How can a nanobody grip a surface where charged side chains crowd around greasy ones? Burying a charge costs energy unless a partner replaces the water it loses, while nonpolar surfaces need a close fit. That is the problem posed by this site on a putative pre-16S rRNA nuclease from Hahella chejuensis. All the structures and binding effects described here are computed, not measured.

Target: MATVVGFDFGLKRFGAAVGQSVSMTASPLKEIPAQDGIPRWEAIEALLEEWKPALVIVGEPLNMDGSVSEMALRARKFARRLHGRYNLRVEMADERLTSSEAKSMVRERYGQRDFGRFAVDSIAAVFIVESWLEAHADNLDAFLHPPRKQGKSNDIID

Starting nanobody: QVQLVESGGGLVQPGGSLRLSCVASGFIFSSYSMNWFRQAPGKEREFVAGVSYGVDSTYYADSVKGRFTVSRDDAKNTVYLQMNSLKPEDTGVYYCKRTRNRRRGSLWGQGTQVTVSS

Folding the sequences together gives this model.
Amino acid sequence: MATVVGFDFGLKRFGAAVGQSVSMTASPLKEIPAQDGIPRWEAIEALLEEWKPALVIVGEPLNMDGSVSEMALRARKFARRLHGRYNLRVEMADERLTSSEAKSMVRERYGQRDFGRFAVDSIAAVFIVESWLEAHADNLDAFLHPPRKQGKSNDIID
Amino acid sequence: QVQLVESGGGLVQPGGSLRLSCVASGFIFSSYSMNWFRQAPGKEREFVAGVSYGVDSTYYADSVKGRFTVSRDDAKNTVYLQMNSLKPEDTGVYYCKRTRNRRRGSLWGQGTQVTVSS
Repeated sequence: MATVVGFDFGLKRFGAAVGQSVSMTASPLKEIPAQDGIPRWEAIEALLEEWKPALVIVGEPLNMDGSVSEMALRARKFARRLHGRYNLRVEMADERLTSSEAKSMVRERYGQRDFGRFAVDSIAAVFIVESWLEAHADNLDAFLHPPRKQGKSNDIID
Repeated sequence: QVQLVESGGGLVQPGGSLRLSCVASGFIFSSYSMNWFRQAPGKEREFVAGVSYGVDSTYYADSVKGRFTVSRDDAKNTVYLQMNSLKPEDTGVYYCKRTRNRRRGSLWGQGTQVTVSS
């Protein structure tokens, strides 16, 4: 059983969500303010201290052909800063959807769930978390350990 | 046209080593997490090791941690599995998997046989 936090990266604000590995469901959290893609780090830290996630997921908007967009590069930078600041395992989630498509899909999939006053961006973060959990259901336990760098040699790491 | 092709399997004695390769084609390899799974006769397919895209991260099943190393070479569209200190319980067909995402379902290779036996 592990707590997972997800972010929907943005220039002016990040959507946020918290989920549980056992139930495979997530709930929206308060958005994180940002300026040009740089979040209010004290808000990030408060969220992480409250939930103490084992895993953080960051949505990245790849180009529709799967190539890395400018916004995806910025999302990856945020993910690396999360790892560097807090020593957390951080994984990217593919969200190759336009903002319009993402909002439409969230409404269709989650329109029957009452998320109250949470912003669309945090509902998108719910989708990011739940989709990632579904895609990794068969190996989720492997992510409960601290991240390791990709190996550059044939030797066993550890 | 979209495919994963594993190679490098074989027969090896306990304590030996093998290096598996999985060559991908027909999609943008660098945008997918890649996994290795294995299946012994009469058992369910189980996760072995994987490597993320976009971040420098690897992850392992407990049964192989410390003995196996997964890596990727995006320039060659290839994921590798270095297997050391092999045990008879490592015997099985090893499959390469492209992890599913919102746009594409999971993709599996055809597998390569690994047999650890004296």

Residues are numbered sequentially along each chain, not by an antibody scheme. Every change is made to the nanobody's current lead, initially the starting design.

## Round 1: Arg103→Met

Q: Is Arg103→Met predicted to improve on the current lead?

A: No, it is roughly equal and is not kept. In CDR3, arginine packs against target Met64 and Arg96 and hydrogen-bonds to the Arg96 backbone. Methionine retains only the Arg96 packing, so the other contacts seem dispensable at this stage.

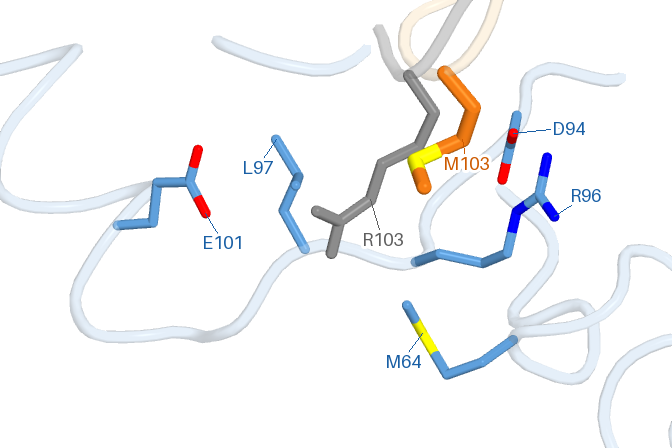
Arg103→Met near target Met64 and Arg96, with the old side chain gray, the new one orange and target residues blue. These views use one predicted model apiece and draw its polar contacts as dashes; the text goes by what most predictions agree on, which may be fewer bonds.

## Round 2: Ser57→Tyr/Tyr59→Phe

Q: Is Ser57→Tyr/Tyr59→Phe modelled as a stronger binder?

A: No, far weaker. In the lead's CDR2, Ser57 hydrogen-bonds to target Arg89 and Glu91, while Tyr59 rests on target Ala142 and Phe143. The variant has no reliable placement, and this round cannot apportion the blame.

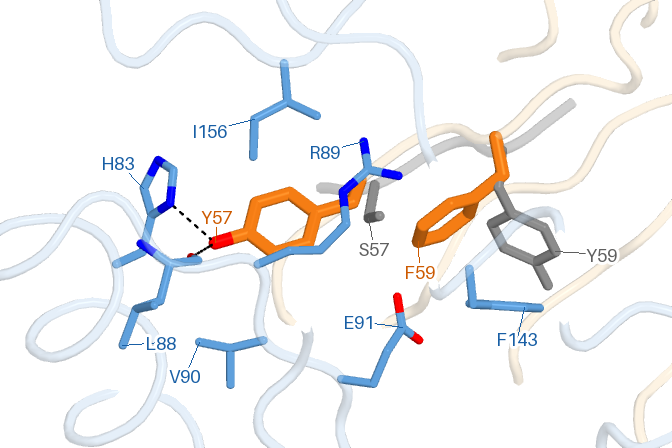
Ser57→Tyr/Tyr59→Phe with target Arg89, Glu91 and Phe143.

## Round 3: Arg104→Asn

Q: For predicted binding, is Arg104→Asn an upgrade or a downgrade?

A: An upgrade, and it is carried forward. This CDR3 arginine has no lasting target contact, asparagine only grazes target Arg96, and binder Arg100 loses its salt bridge to target Glu134. The contacts do not explain the gain, though shedding a positive charge from an arginine-rich loop may help.

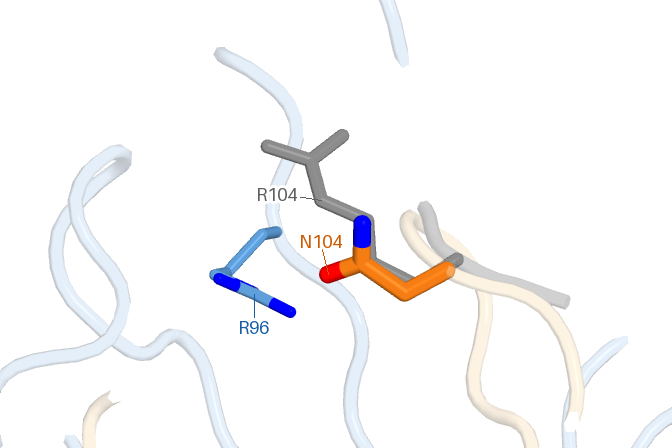
Arg104→Asn beside target Arg96.

## Round 4: Asp56→Gly

Q: Does Asp56→Gly improve on the current lead in the prediction?

A: No, it is a step backward. Neither residue holds a steady target contact from this CDR2 position. Binder Arg100 gains packing on target Glu134, while binder Ser57 loses its bond to target Arg89. Glycine's flexibility may loosen the loop.

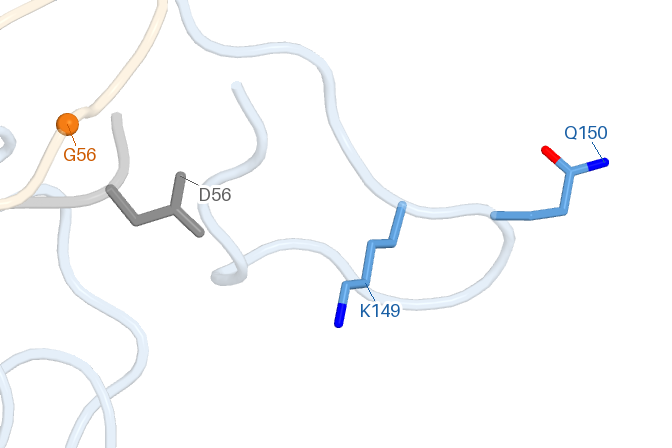
Asp56→Gly near target Lys149 and Gln150.

## Round 5: Ser57→Tyr

Q: Is Ser57→Tyr alone expected to bind more strongly?

A: No, far more weakly, and again no dependable pose emerges. A bulky ring probably cannot fit where serine's small hydroxyl reaches target Arg89 and Glu91. This change could account for round 2, leaving the effect of Tyr59→Phe unknown.

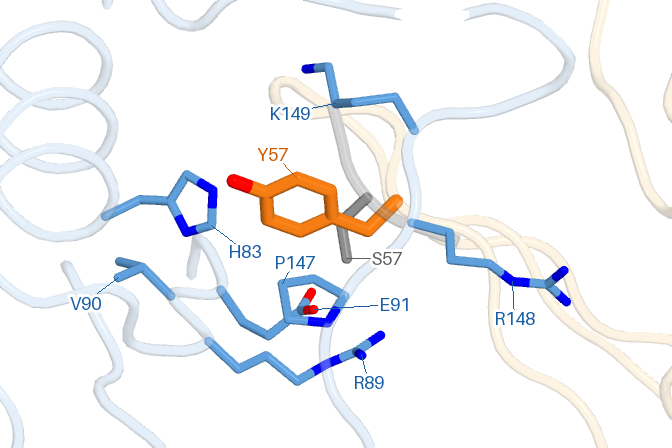
Ser57→Tyr with target Arg89 and Glu91.

## Round 6: Val55→Leu

Q: Is Val55→Leu a computed upgrade or downgrade?

A: An upgrade, and it becomes the current lead. From CDR2, valine reaches only target Met92. The longer leucine also reaches Ala79, Arg80 and Val90, apparently filling a recess between a helix and a strand. Binder Arg100 regains its salt bridge to target Glu134, although binder Ile28 leaves target Ser67 and binder Ser57 loses its bond to target Arg89.

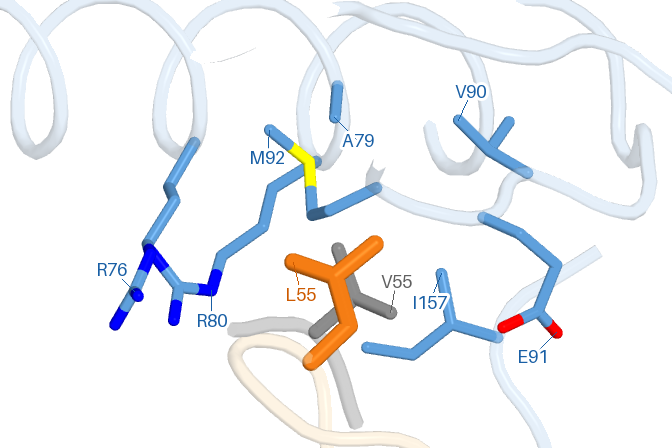
Val55→Leu among target Ala79, Arg80, Val90 and Met92.

## Round 7: Ser52→Arg/Thr58→Ser

Q: Would Ser52→Arg/Thr58→Ser be a predicted improvement?

A: No, a long step backward, with no trustworthy pose. In the lead's CDR2, Ser52 hydrogen-bonds to target Glu91 and the Thr58 backbone bonds to target Arg89. Arginine complements glutamate in charge but may be too long here; neither change is tested alone.

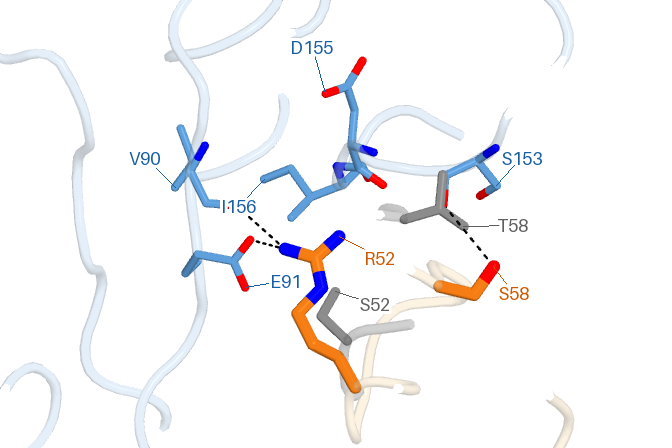
Ser52→Arg/Thr58→Ser near target Val90 and Glu91.

## Round 8: Tyr53→Glu

Q: Does Tyr53→Glu strengthen modelled binding?

A: No, it weakens it greatly, and the nanobody cannot be placed with confidence. This CDR2 tyrosine packs against target Glu60 and Met92 and hydrogen-bonds to Glu60 and the Asp94 backbone. Glutamate gives up the ring and would probably be repelled by those two acids.

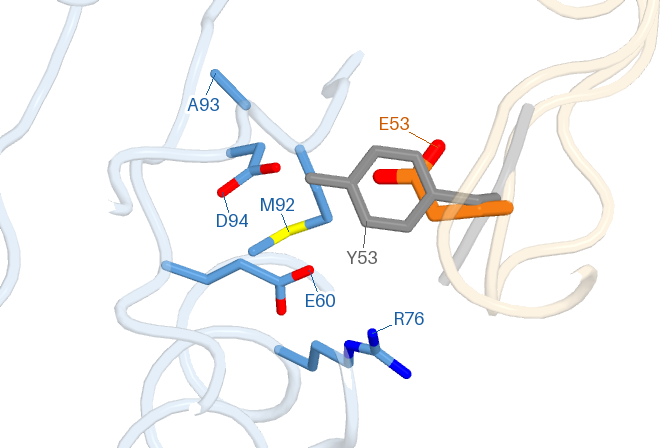
Tyr53→Glu, laid onto the earlier design's pose, with target Glu60, Met92 and Asp94.

## Round 9: Ile28→Val/Arg102→Ile

Q: For predicted binding, is Ile28→Val/Arg102→Ile an upgrade or a downgrade?

A: An upgrade, and both changes are kept. In CDR1, valine preserves isoleucine's contact with target Gly66. In CDR3, Arg102 lies against target Leu97 and Met105, whereas isoleucine meets Asp94, Arg96, Leu97 and Phe127. A nonpolar side chain plausibly suits the leucine and phenylalanine, but this round cannot divide the credit.

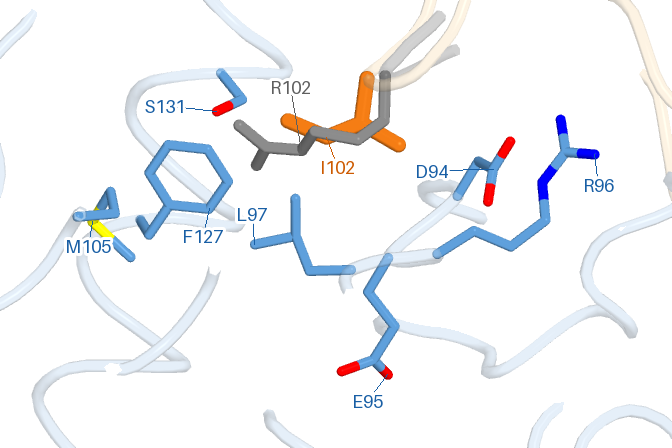
Arg102→Ile among target Asp94, Arg96, Leu97 and Phe127.

## Round 10: Thr58→Gly/Arg103→Gly

Q: Is Thr58→Gly/Arg103→Gly expected to improve on the current lead?

A: No, it falls far behind. Gly58 keeps the backbone bond to target Arg89. Gly103 forfeits arginine's packing and backbone bond at target Arg96, plus a salt bridge to target Glu101 absent in round 1. Binder Ile102 also slips off target Asp94 and Arg96. The losses point toward CDR3, but either glycine could contribute.

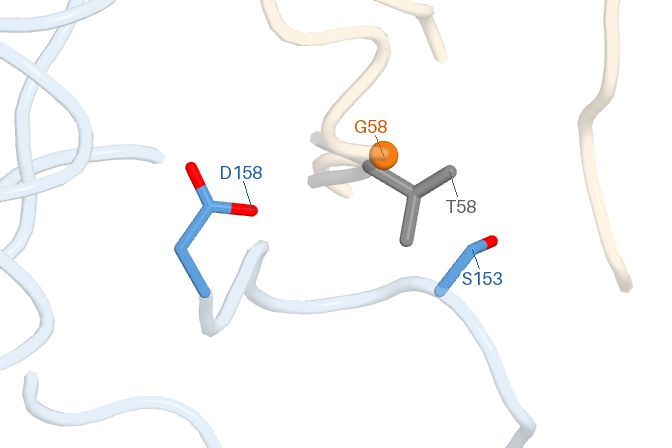
Thr58→Gly with target Ser153 and Asp158.

## Round 11: Gly54→Ile

Q: Is Gly54→Ile a stronger binder in the model?

A: No, far weaker. Glycine in CDR2 just brushes target Arg76, while isoleucine packs against Arg76, Arg80 and Met92, and CDR1 gains contacts too. However, binder Ser52 and Tyr53 lose their bonds to target Glu91 and the Asp94 backbone, and binder Leu55 leaves target Met92. The added bulk appears to displace well-fitted neighbors.

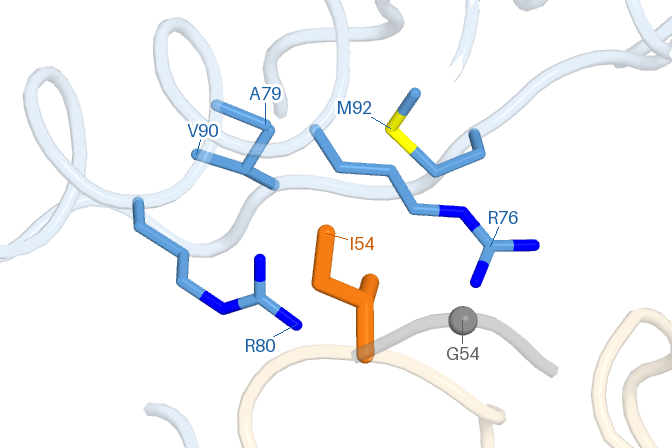
Gly54→Ile beside target Arg76, Arg80 and Met92.

## Round 12: Tyr32→Phe

Q: Is Tyr32→Phe a predicted upgrade or downgrade?

A: Neither; it is a sideways move and is not kept. This CDR1 tyrosine only skims target Arg96, and phenylalanine makes no consistent contact, suggesting that the hydroxyl contributes little.

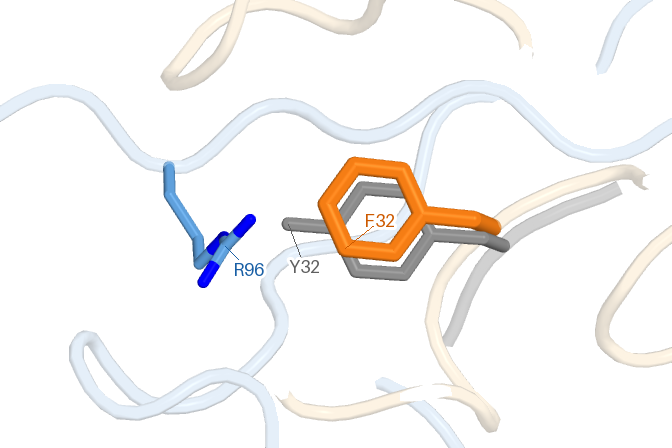
Tyr32→Phe near target Arg96.

## Round 13: Asn101→Tyr

Q: Does Asn101→Tyr come out as an improvement in the prediction?

A: No, it is a large step backward. From CDR3, asparagine both packs against and hydrogen-bonds to target Asp94; tyrosine only packs. Binder Ile102 loses target Arg96, though binder Ser31 gains a bond to the target's Gly66 backbone. The aspartate seems to need a compact polar partner.

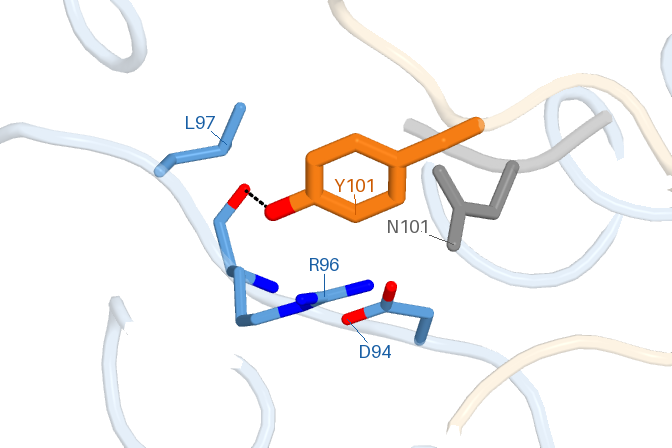
Asn101→Tyr with target Asp94 and Arg96.

## Round 14: Leu55→Tyr

Q: Is Leu55→Tyr predicted to bind more tightly?

A: No, far more weakly. Leucine now touches target Arg76, Ala79, Arg80, Val90 and Met92. Tyrosine reaches His83 but gives up Arg76 and Met92, suggesting that its long, rigid ring fits the recess poorly.

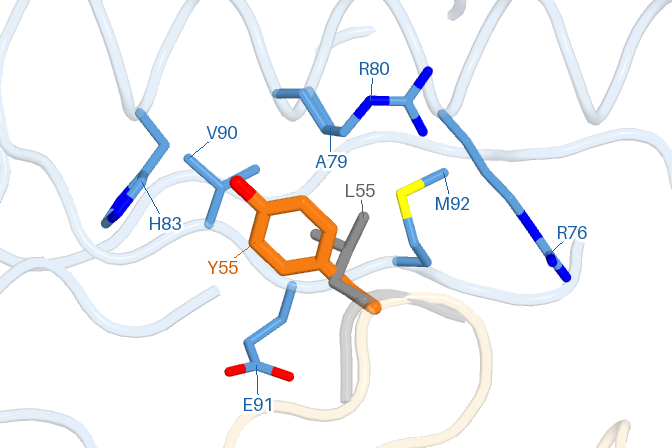
Leu55→Tyr among target Arg80, His83, Val90 and Met92.

## Round 15: Leu55→Phe/Asp56→Ser

Q: For modelled binding, is Leu55→Phe/Asp56→Ser an upgrade or a downgrade?

A: A downgrade. Phenylalanine keeps most of leucine's partners but trades target Val90 for Ile157. Serine, like aspartate, has no steady contact. A poorer fit for the ring would agree with round 14, but replacing Asp56 also hurts in round 4, so either could be responsible.

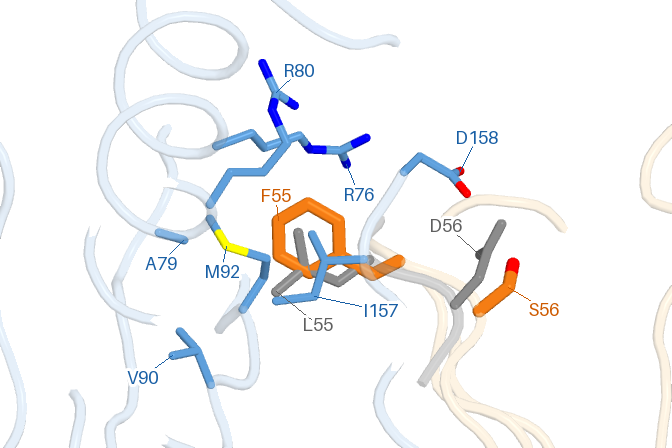
Leu55→Phe/Asp56→Ser near target Val90, Met92 and Ile157.

## Round 16: Ile102→Arg

Q: Is Ile102→Arg a computed improvement on the current lead?

A: No, a step backward. Arginine keeps target Phe127 but loses Asp94, Arg96 and Leu97, and binder Arg103 loses its bond to the target's Arg96 backbone. Because Val28 stays in place, this reversal isolates a benefit of the isoleucine from round 9.

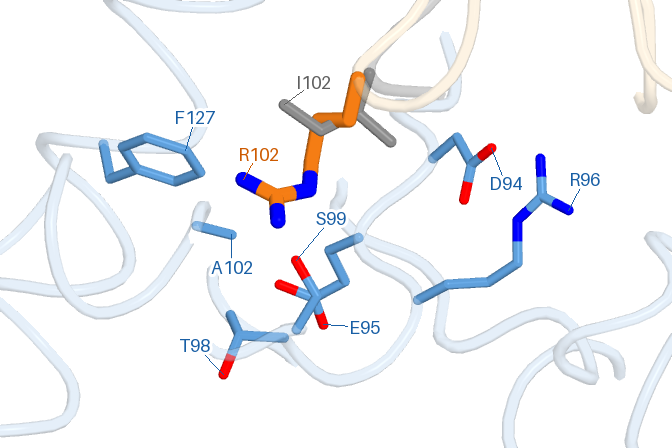
Ile102→Arg with target Asp94, Arg96 and Phe127.

## Round 17: Ile102→Val

Q: Is Ile102→Val expected to be a stronger binder?

A: No, about equivalent, so isoleucine stays. Valine, one carbon smaller, loses target Leu97 but holds Asp94, Arg96 and Phe127. Branched, nonpolar character seems to matter more here than exact length.

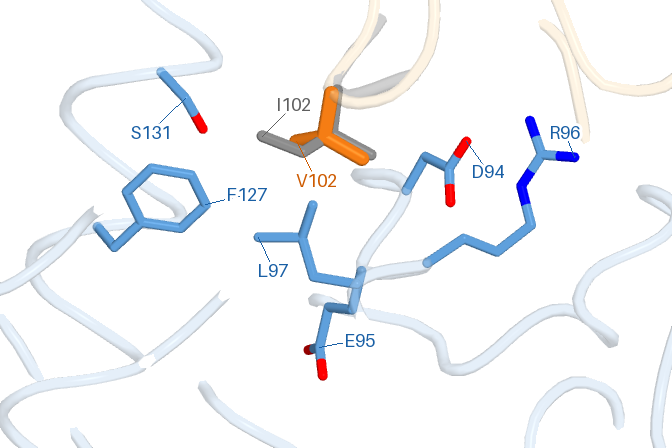
Ile102→Val among target Asp94, Arg96, Leu97 and Phe127.

## Round 18: Tyr53→Arg

Q: For predicted binding, is Tyr53→Arg an upgrade or a downgrade?

A: A large downgrade. Arginine forms a salt bridge with target Glu60, packs against Glu60 and Asp94, and bonds to the Met92 backbone. Yet tyrosine's Met92 packing and Asp94 backbone bond disappear, and binder Ile102 leaves target Arg96. Since both charges fare badly here, the ring and its hydroxyl probably matter more than charge pairing.

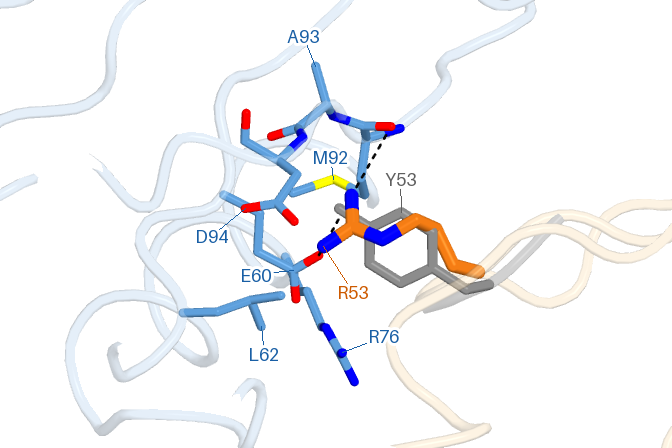
Tyr53→Arg with target Glu60, Met92 and Asp94.

## What the target wants

The best design carries Ile28→Val/Val55→Leu/Arg102→Ile/Arg104→Asn. It is predicted to bind far better than the start, with a confidently modelled interface.

Final nanobody: QVQLVESGGGLVQPGGSLRLSCVASGFVFSSYSMNWFRQAPGKEREFVAGVSYGLDSTYYADSVKGRFTVSRDDAKNTVYLQMNSLKPEDTGVYYCKRTRNIRNGSLWGQGTQVTVSS

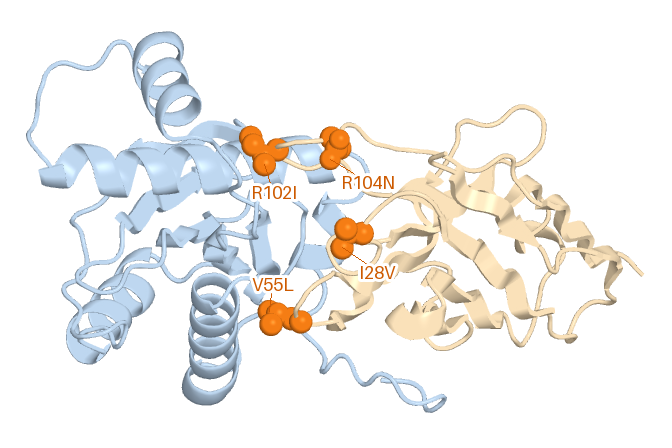
The final complex, with the target pale blue, the nanobody pale orange and side chains that differ from the start as orange spheres.

In CDR2, the predictions favor tyrosine at 53 against target Glu60 and Met92, glycine at 54, and leucine at 55 between the target's helix and strand. Small hydroxyl side chains at 52 and 57 appear to suit target Glu91, and aspartate is preferred over glycine at 56.

In CDR3, they favor asparagine at 101 for target Asp94, isoleucine or valine at 102 against target Phe127, and asparagine over arginine at 104. Binder Arg103 contacts target Arg96 and Glu101, although methionine serves about as well in the starting design. Binder Phe37, Phe47, Tyr59, Lys97, Thr99 and Arg100 cover the target from Glu134 to Phe143, but none is tested alone.

The predictions argue against either charge at 53, bulk at 54, tyrosine at 55, 57 or 101, and arginine at 102. They do not reward a new salt bridge or extra packing that disturbs the fit of neighboring residues.